The starting design is a 118-residue nanobody set against the helices and loops of its target, the Clp R domain of the probable ATP-dependent Clp protease ATP-binding subunit from Chlamydia pneumoniae. All structures here are predicted, and binding outcomes are computed from their interfaces rather than measured.

Target sequence: FEKFTNRAKQVIKLAKKEAQRLNHNYLGTEHILLGLLKLGQGVAVNVLRNLGIDFDTARQEVERLIGYGPEIQVYGDPALTGRVKKSFESANEEASLLEHNYVGTEHLLLGILHQSDSVALQVLENLHIDPREVRKEILKELET

Starting binder: EVQLVESGGRLVRTGGSLRLSCAASGSTSSIGNVGWFRQAPGKEREVVALITVLVGITWHADFVKGRFTISRDNAKNTVYLQMNSLKPEDTAVYYCAAGGRYSGSSYWGQGTQVTVSS

The two are predicted to dock like this:
Amino acid sequence: FEKFTNRAKQVIKLAKKEAQRLNHNYLGTEHILLGLLKLGQGVAVNVLRNLGIDFDTARQEVERLIGYGPEIQVYGDPALTGRVKKSFESANEEASLLEHNYVGTEHLLLGILHQSDSVALQVLENLHIDPREVRKEILKELET
Amino acid sequence: EVQLVESGGRLVRTGGSLRLSCAASGSTSSIGNVGWFRQAPGKEREVVALITVLVGITWHADFVKGRFTISRDNAKNTVYLQMNSLKPEDTAVYYCAAGGRYSGSSYWGQGTQVTVSS
């Protein structure tokens, strides 16, 4: 997280707002995906948009799959799920493999793609997005 | 109109096990994310575990990790909480709750008392 770019940190903030909007007191990979798309800047969202996904489409699919949580009077900051923690570990590993000394939105997206049982991956697959194509597109974007 | 009814709460010894059930009736197709919550006397209600409607992805609070397991039987419209290795601090009223599938509506059960003795 110390190596997270400003855009990557903003994605986490936006993801927490999406979790709060859905009455989820946890932060899941689905919320990170929504945060990536809502930010609207960076390598990850450019790749996702080029593959045909925007925030509204992803939001509708997330809501269809998981729905809202029950409303409670007091919500604290959404707690990170185990899958999100593993996604961040994978994001650091992906950055290291690419010899990057930072963790950007592209590394966050790659980290999520490693979580085969995650809601975010299910959303992408339901929208007919192949995770292998996402990886290829990220690598192409980084070479230019 | 969704009704949630919890059952299975009782007195158990420290280290014991207990399974709670949350039966849903009425317009169950309008149910979104489902969870278990608990409230001990003088404390605020806290989330214990959640399960997603379609994919069955679960989340458990750190304070119950490895001891409690949420699950669902879709054929019975029932969500369970398996509680193992119970401790006195698990003593609380346990509530089943659900959000709406497409809205922020909330449905709450009446609660079931769990008491863990030393």

Numbering is sequential along each chain, with no antibody scheme. The binder's CDR2 lays Leu50 and Trp59 against target Tyr26, while Thr52, Leu54 and Ile57 cover a hydrophobic patch of target Leu65, Ile66 and Val119. Binder Asn33 (CDR1) and Gly100 (CDR3) form backbone hydrogen bonds with target Tyr68, and the framework rests on target Asn25, Pro70 and Ile72. Each variant mutates the template, meaning the best binder so far.

## Variant 1

Asn33Ile replaces a backbone partner of target Tyr68, Ile57Glu a contact with target Val119, and Ser105Lys a residue with no stable contact. Were the binder to take on these mutations, the predicted result would be improved binding, and they become the template.

Ile33 meets target His24, Ile66 and Gly69, and Glu57 forms a salt bridge with target Arg83. Added hydrophobic contact and charge pairing may both help.

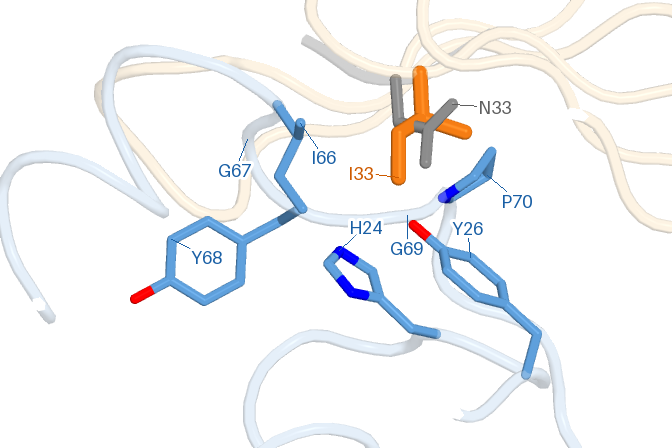
Asn33Ile, with the old side chain gray, the new one orange, and target residues including His24, Ile66 and Gly69 blue. Only one of the repeated predictions is pictured each time, with dashes for its possible hydrogen bonds; the description keeps to bonds found in a majority of the models.

## Variant 2

Thr52Pro and Leu54Ala alter contacts with target Ile66 and Leu65, and Glu57Ala removes the partner of target Arg83. With these mutations, modelled association seems to hold, and the template stays.

Pro52 and Ala54 keep the same neighbors. A new hydrogen bond from binder Glu44 to target Tyr75 may help offset the lost salt bridge.

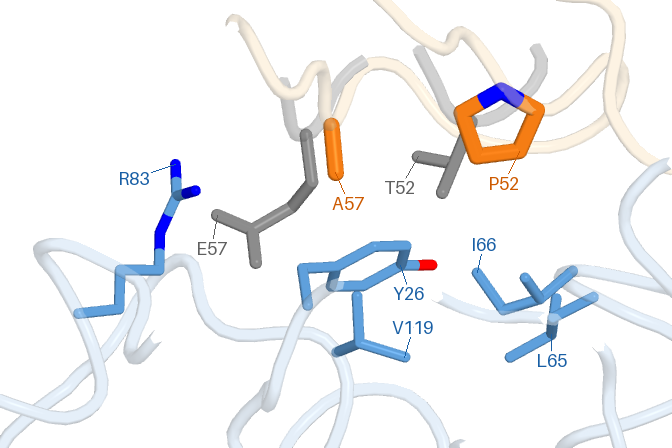
Glu57Ala and Thr52Pro beside target Ile66, Arg83 and Val119.

## Variant 3

Thr52Val and Leu54Ile change the residues on target Ile66 and Leu65, and Gly104Pro one that grazes target Tyr68. For this set, predicted binding is about steady, so the template is kept.

Both CDR2 contacts persist, suggesting tolerance for similarly sized side chains. Pro104 rests on target Tyr68 and binder Arg45 pairs with target Glu71, but other contacts lapse.

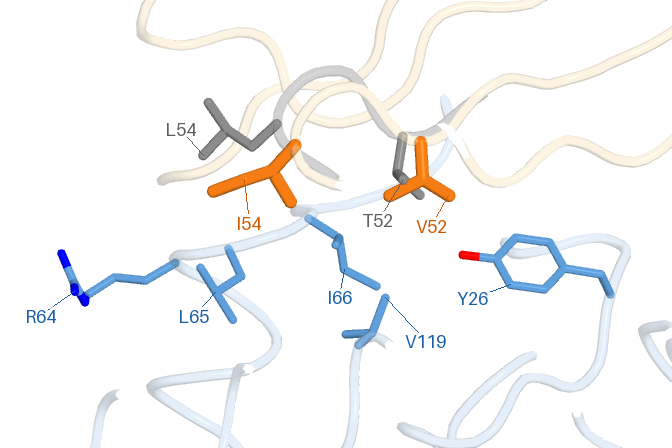
Thr52Val and Leu54Ile beside target Leu65 and Ile66.

## Variant 4

Gly32Ala changes a residue skimming target Ile66, Val34Met one without a stable contact, and Leu54Ile one on target Leu65. They yield a binder expected to grip less firmly than the template.

These contacts change little and do not explain the loss. Since Ile54 is tolerated in variant 3, suspicion falls on the CDR1 pair.

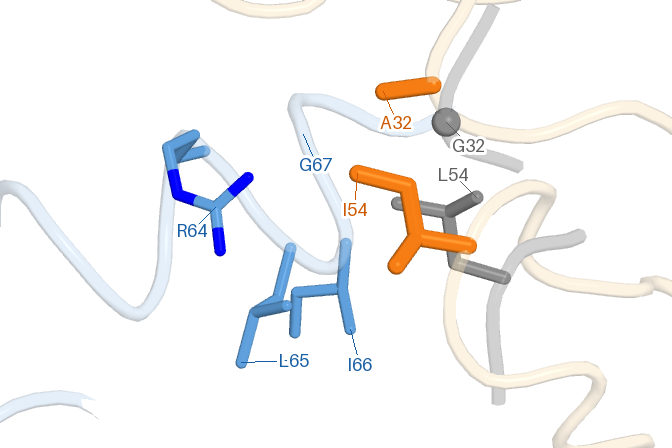
Leu54Ile and Gly32Ala near target Leu65, Ile66 and Gly67.

## Variant 5

Leu54Tyr alters the contact with target Leu65, while Gly100Ile and Arg101Gln replace residues bonded to the backbone of target Tyr68 and Arg64. With these installed, the binder is predicted to prove inferior.

Both bonds survive and Gln101 adds more, but Tyr54 hardly reaches target Leu65. Extra hydrogen bonds may not compensate for poorer packing or the loss of a flexible glycine.

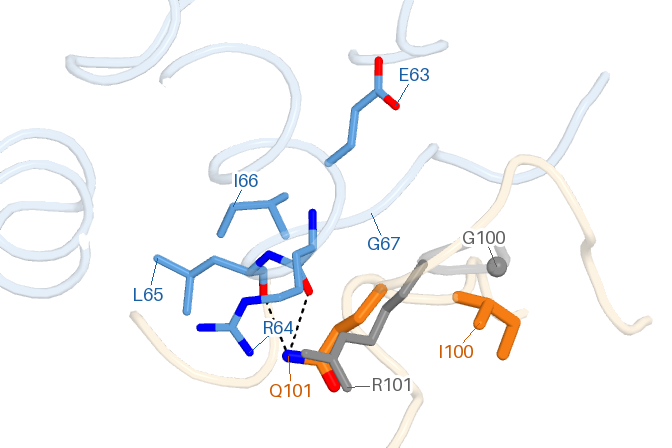
Arg101Gln and Gly100Ile along target Glu63 to Gly67.

## Variant 6

Gly32Ala, Ile33Ser and Thr52Asn all change neighbors of target Ile66. Were the binder to adopt them, the result would be a slight loss of computed binding.

Ser33 and Asn52 hydrogen-bond to the backbone of target Tyr68 and Ile66, which may fall just short of repaying the lost nonpolar contact.

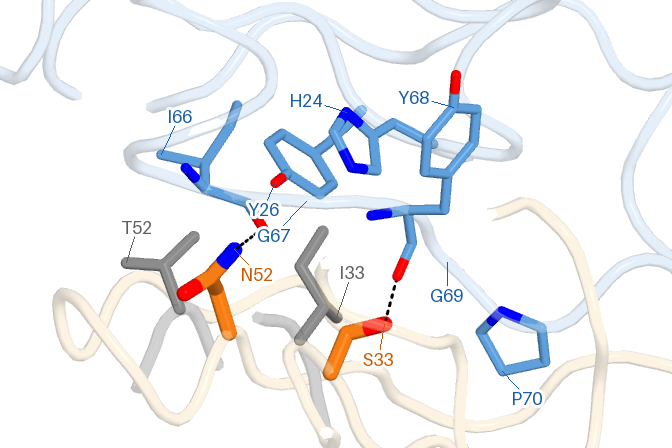
Ile33Ser and Thr52Asn beside target His24, Ile66 and Tyr68.

## Variant 7

Leu54Tyr changes the residue on target Leu65; Arg101His and Ser106Lys replace hydrogen-bond partners of target Arg64 and Glu71. With these, modelled association seems to deteriorate sharply.

His101 keeps its bond, Lys106 loses its own, and Tyr54 again only brushes target Leu65. The last two changes are plausible causes, though neither is isolated.

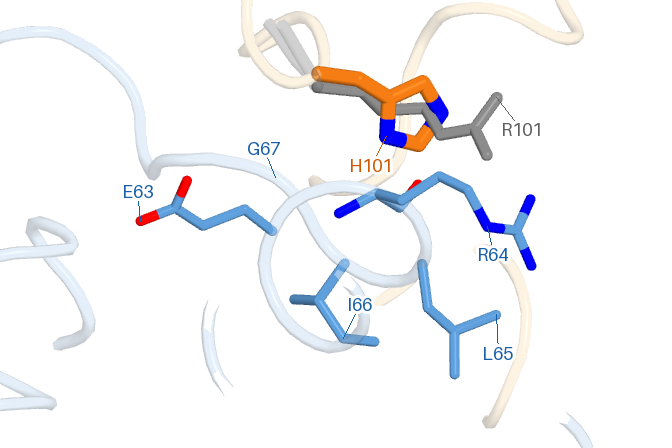
Arg101His beside target Arg64 and Leu65.

## Variant 8

Thr52Tyr, Leu54Val and Gly100Gln change residues touching target Ile66, Leu65 and Tyr68, respectively. For this combination, predicted binding is lower.

All those contacts remain, and Tyr52 adds a hydrogen bond to target Tyr26. Binder Val55 leaves target Leu65, but otherwise the contacts offer little explanation.

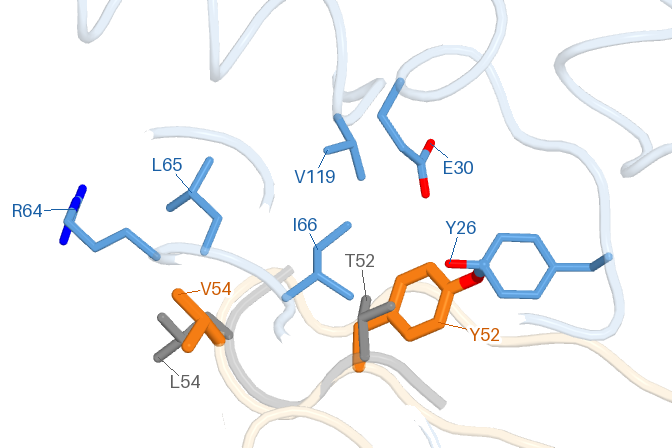
Thr52Tyr and Leu54Val beside target Tyr26, Leu65 and Ile66.

## Variant 9

Thr52Val changes the contact with target Ile66. Arg101Pro removes a positive residue bonded to the backbone of target Arg64, and Tyr102Gly a ring that grazes the same arginine. This yields a binder predicted to grip slightly more firmly, and it becomes the template.

Val52 now meets target Tyr26, and binder Arg45 forms a salt bridge with target Glu71. Pro101 and Gly102 make little contact, so any benefit from them may lie in reduced charge repulsion or a reshaped loop.

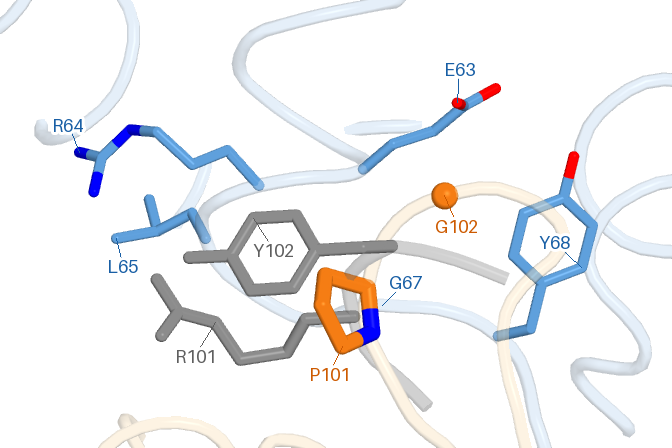
Arg101Pro and Tyr102Gly near target Glu63, Arg64 and Tyr68.

## Variant 10

Leu50Phe, Gly102Trp and Ser106Met enlarge residues that respectively touch target Asn25, skim target Tyr68 and bond to the backbone of target Pro70. With these installed, the binder is expected to prove far inferior.

Phe50 reaches target Pro70, but Trp102 finds no stable partner and Met106 loses the hydrogen bond. Binder Arg45 also loses its salt bridge, suggesting that the bulk disturbs the fit.

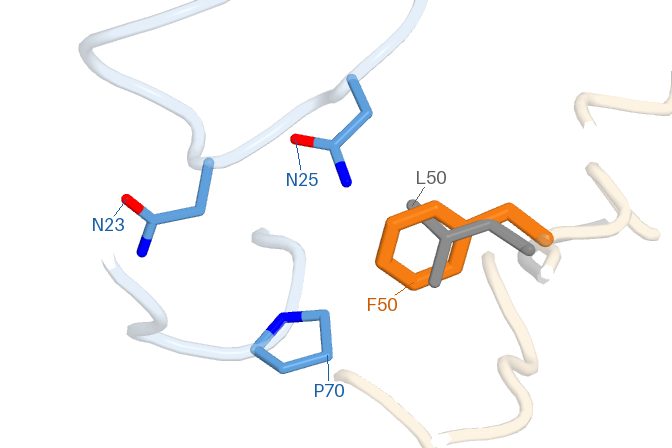
Leu50Phe beside target Asn23, Asn25 and Pro70.

## Variant 11

Val52Thr, Glu57Ile and Lys105Ser restore starting residues, replacing a contact with target Tyr26, the salt bridge to target Arg83 and a lysine with no regular partner. Were the binder to take them on, predicted binding would fall.

Thr52 and Ile57 return to target Ile66 and Val119. Losing the bridges to both target Arg83 and Glu71 may account for the decline.

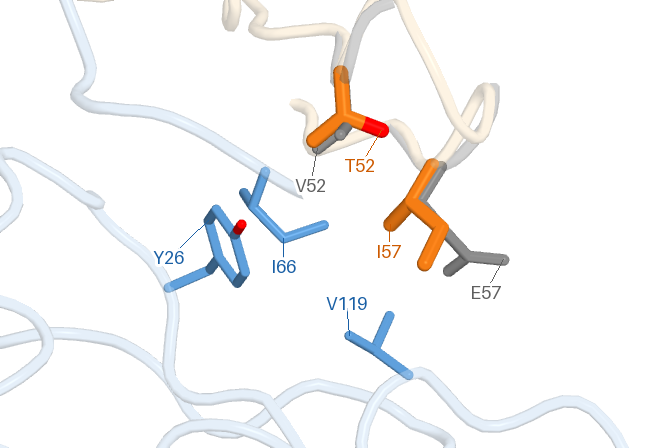
Glu57Ile and Val52Thr near target Tyr26, Ile66 and Val119, with the old binder laid onto the new pose.

## Variant 12

Val52Thr changes the residue on target Tyr26, Glu57Thr the one on target Thr81 and Arg83, and Pro101Lys one that skims target Glu63 and Gly67. With these, modelled association seems to improve, and the variant becomes the template.

Both threonines lie on target Tyr26, binder Leu54 extends to target Ile66 and Val119, and binder Gly102 gains a backbone hydrogen bond with target Glu63. This closer fit apparently outweighs the lost bridge to target Arg83.

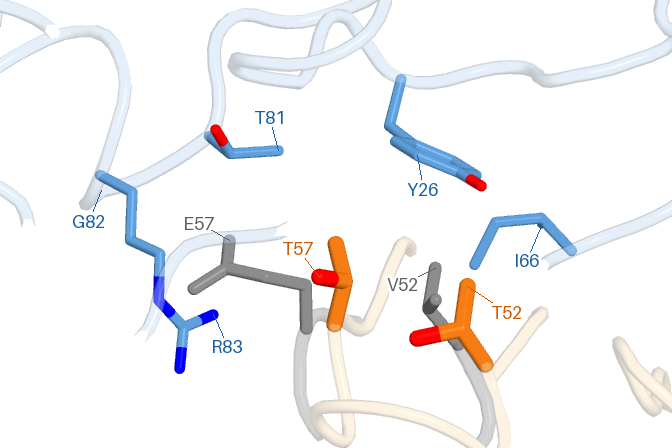
Glu57Thr and Val52Thr beside target Tyr26, Thr81 and Arg83.

## Variant 13

Gly102Tyr replaces the backbone partner of target Glu63, while Thr28Val and Lys105Gly change residues without lasting contacts. For these mutations, computed binding is much lower.

Tyr102 leans on target Arg64 and loses the backbone bond, which may depend on glycine's flexibility. Gly105 bonds to target Glu71, but binder Arg45 no longer pairs with it.

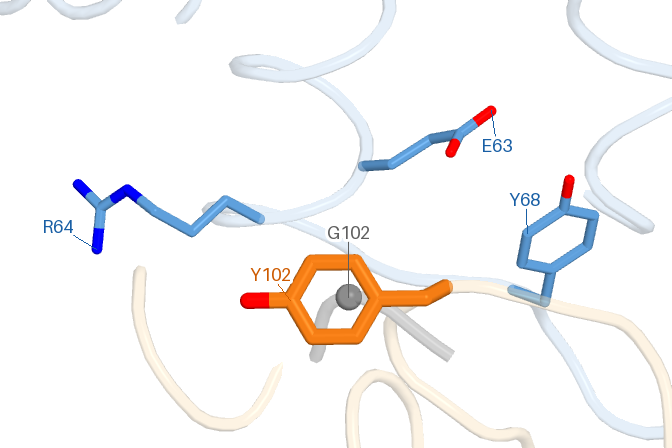
Gly102Tyr beside target Glu63, Arg64 and Tyr68.

## Variant 14

Trp59Ser removes a ring lying on target Asn25 and Tyr26, while Ala97Phe and Gly99Ala enlarge residues near target Pro70. They yield a binder predicted to grip far less firmly.

No reliable placement emerges, so the new contacts are unknown. Lost aromatic packing and crowding at target Pro70 are both possible.

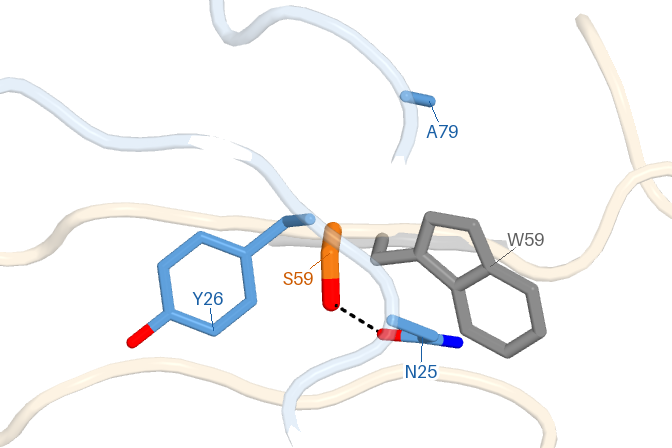
The Trp59Ser site with target Asn25, Tyr26 and Ala79.

## Variant 15

Thr57Ser trims the residue on target Tyr26 and Thr81, Lys101Arg changes a loose neighbor of target Arg64, and Gly102Leu replaces the partner of target Glu63. With these installed, the binder is expected to prove inferior.

The pose shifts, Ser57 loses contact, and Leu102 lacks the backbone bond. Arg101 bonds to the backbone of target Arg64 but brings like charges together, which may add to the cost.

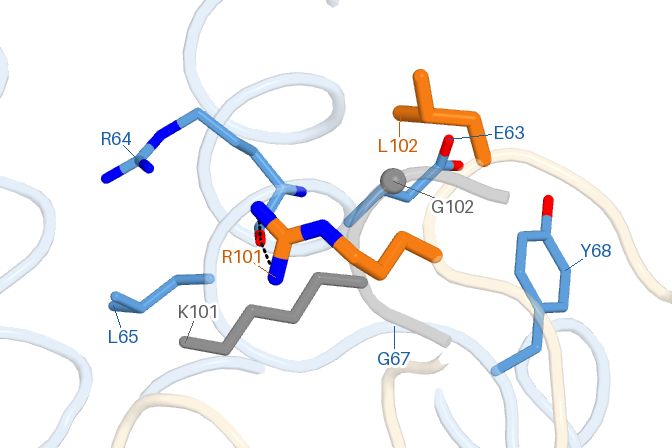
Lys101Arg and Gly102Leu near target Glu63, Arg64 and Tyr68.

## Variant 16

Leu50Tyr, Thr52Ala and Gly102Trp replace partners of target Asn25, Tyr26 and Glu63, respectively. Were the binder to carry them, the predicted result would be weaker binding.

The binder moves, placing Tyr50 on target Tyr26 and Pro70, and Ala52 on target Ile66. The links to target Glu63 and Glu71 break, again suggesting that bulk at binder positions 50 or 102 fits poorly.

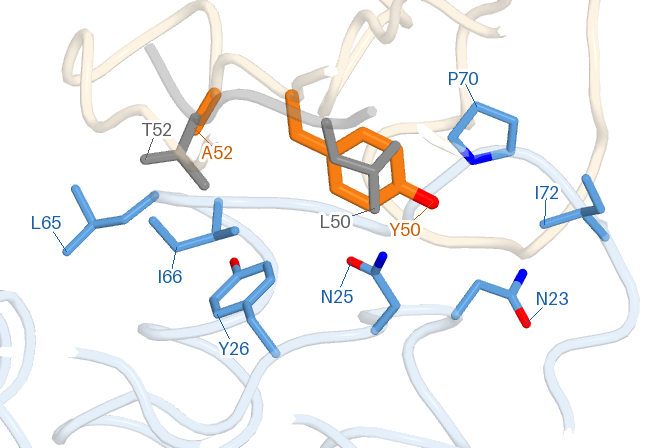
Leu50Tyr and Thr52Ala beside target Tyr26, Ile66 and Pro70.

## Variant 17

Leu54Arg replaces the leucine on the target's hydrophobic patch, while Gly32Ala and Lys101Arg alter light contacts around target Ile66 and Arg64. With these, modelled association seems to deteriorate.

Ala32 touches target Gly67, and both arginines bond to the backbone of target Arg64. Arg54 gives up the patch and sits near a like charge, probably a poor exchange.

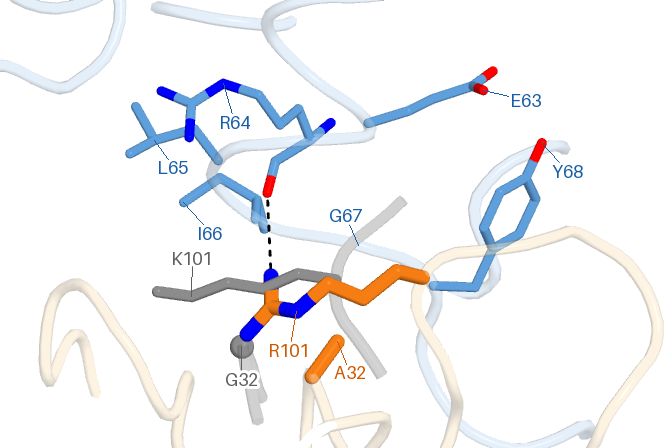
Lys101Arg and Gly32Ala beside target Arg64, Ile66 and Gly67.

## Variant 18

Gly32Ala and Leu54Arg again change neighbors of target Ile66, now with Thr57Pro at the contact with target Tyr26 and Thr81. For this set, predicted binding is much lower.

Pro57 keeps those contacts, but the pose shifts and binder Thr52 leaves target Tyr26. Arg54 again approaches the charge of target Arg64, and proline may additionally strain CDR2.

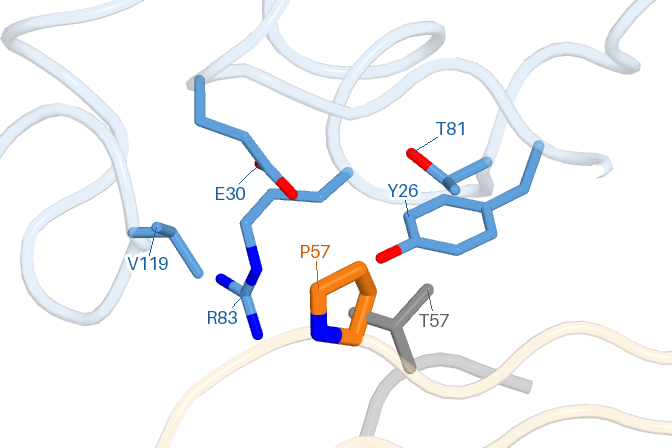
Thr57Pro beside target Tyr26, Thr81 and Arg83.

## The best design and what the target favors

Variant 12 is the best overall and is predicted to bind far better than the start, with a confidently modelled interface. Its net mutations are Asn33Ile, Ile57Thr, Arg101Lys, Tyr102Gly and Ser105Lys.

Final binder: EVQLVESGGRLVRTGGSLRLSCAASGSTSSIGIVGWFRQAPGKEREVVALITVLVGTTWHADFVKGRFTISRDNAKNTVYLQMNSLKPEDTAVYYCAAGGKGSGKSYWGQGTQVTVSS

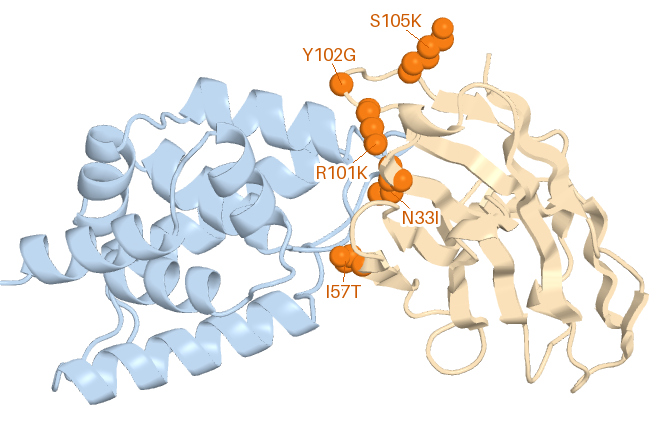
The final complex, with the target pale blue, the binder pale orange and side chains that differ from the start as orange spheres.

Because mutations come in groups, preferences at single positions are inferences. The predictions favor surrounding target Asn25 and Tyr26 with aliphatic Ile33 and Leu50, aromatic Trp59, and compact, branched threonines at binder positions 52 and 57. They also favor an aliphatic residue at binder position 54, where leucine covers target Leu65, Ile66 and Val119.

Along the target's Glu63 to Glu71 stretch, they favor small binder residues: Gly102 and Ser106 for hydrogen bonds to the backbone, and Ala97 against target Pro70. Binder Phe37 and Arg45 engage target Glu71, contacts that most of the later losing variants give up. Binder Lys105 also seems worth keeping, although no contact explains why.

The predictions disfavor binders with aromatic rings at 50, tyrosine or arginine at 54, bulk at 102 or 106, or replacements for Gly32 and Gly100. Extra hydrogen bonds do not appear to repay the loss of hydrophobic packing on this target.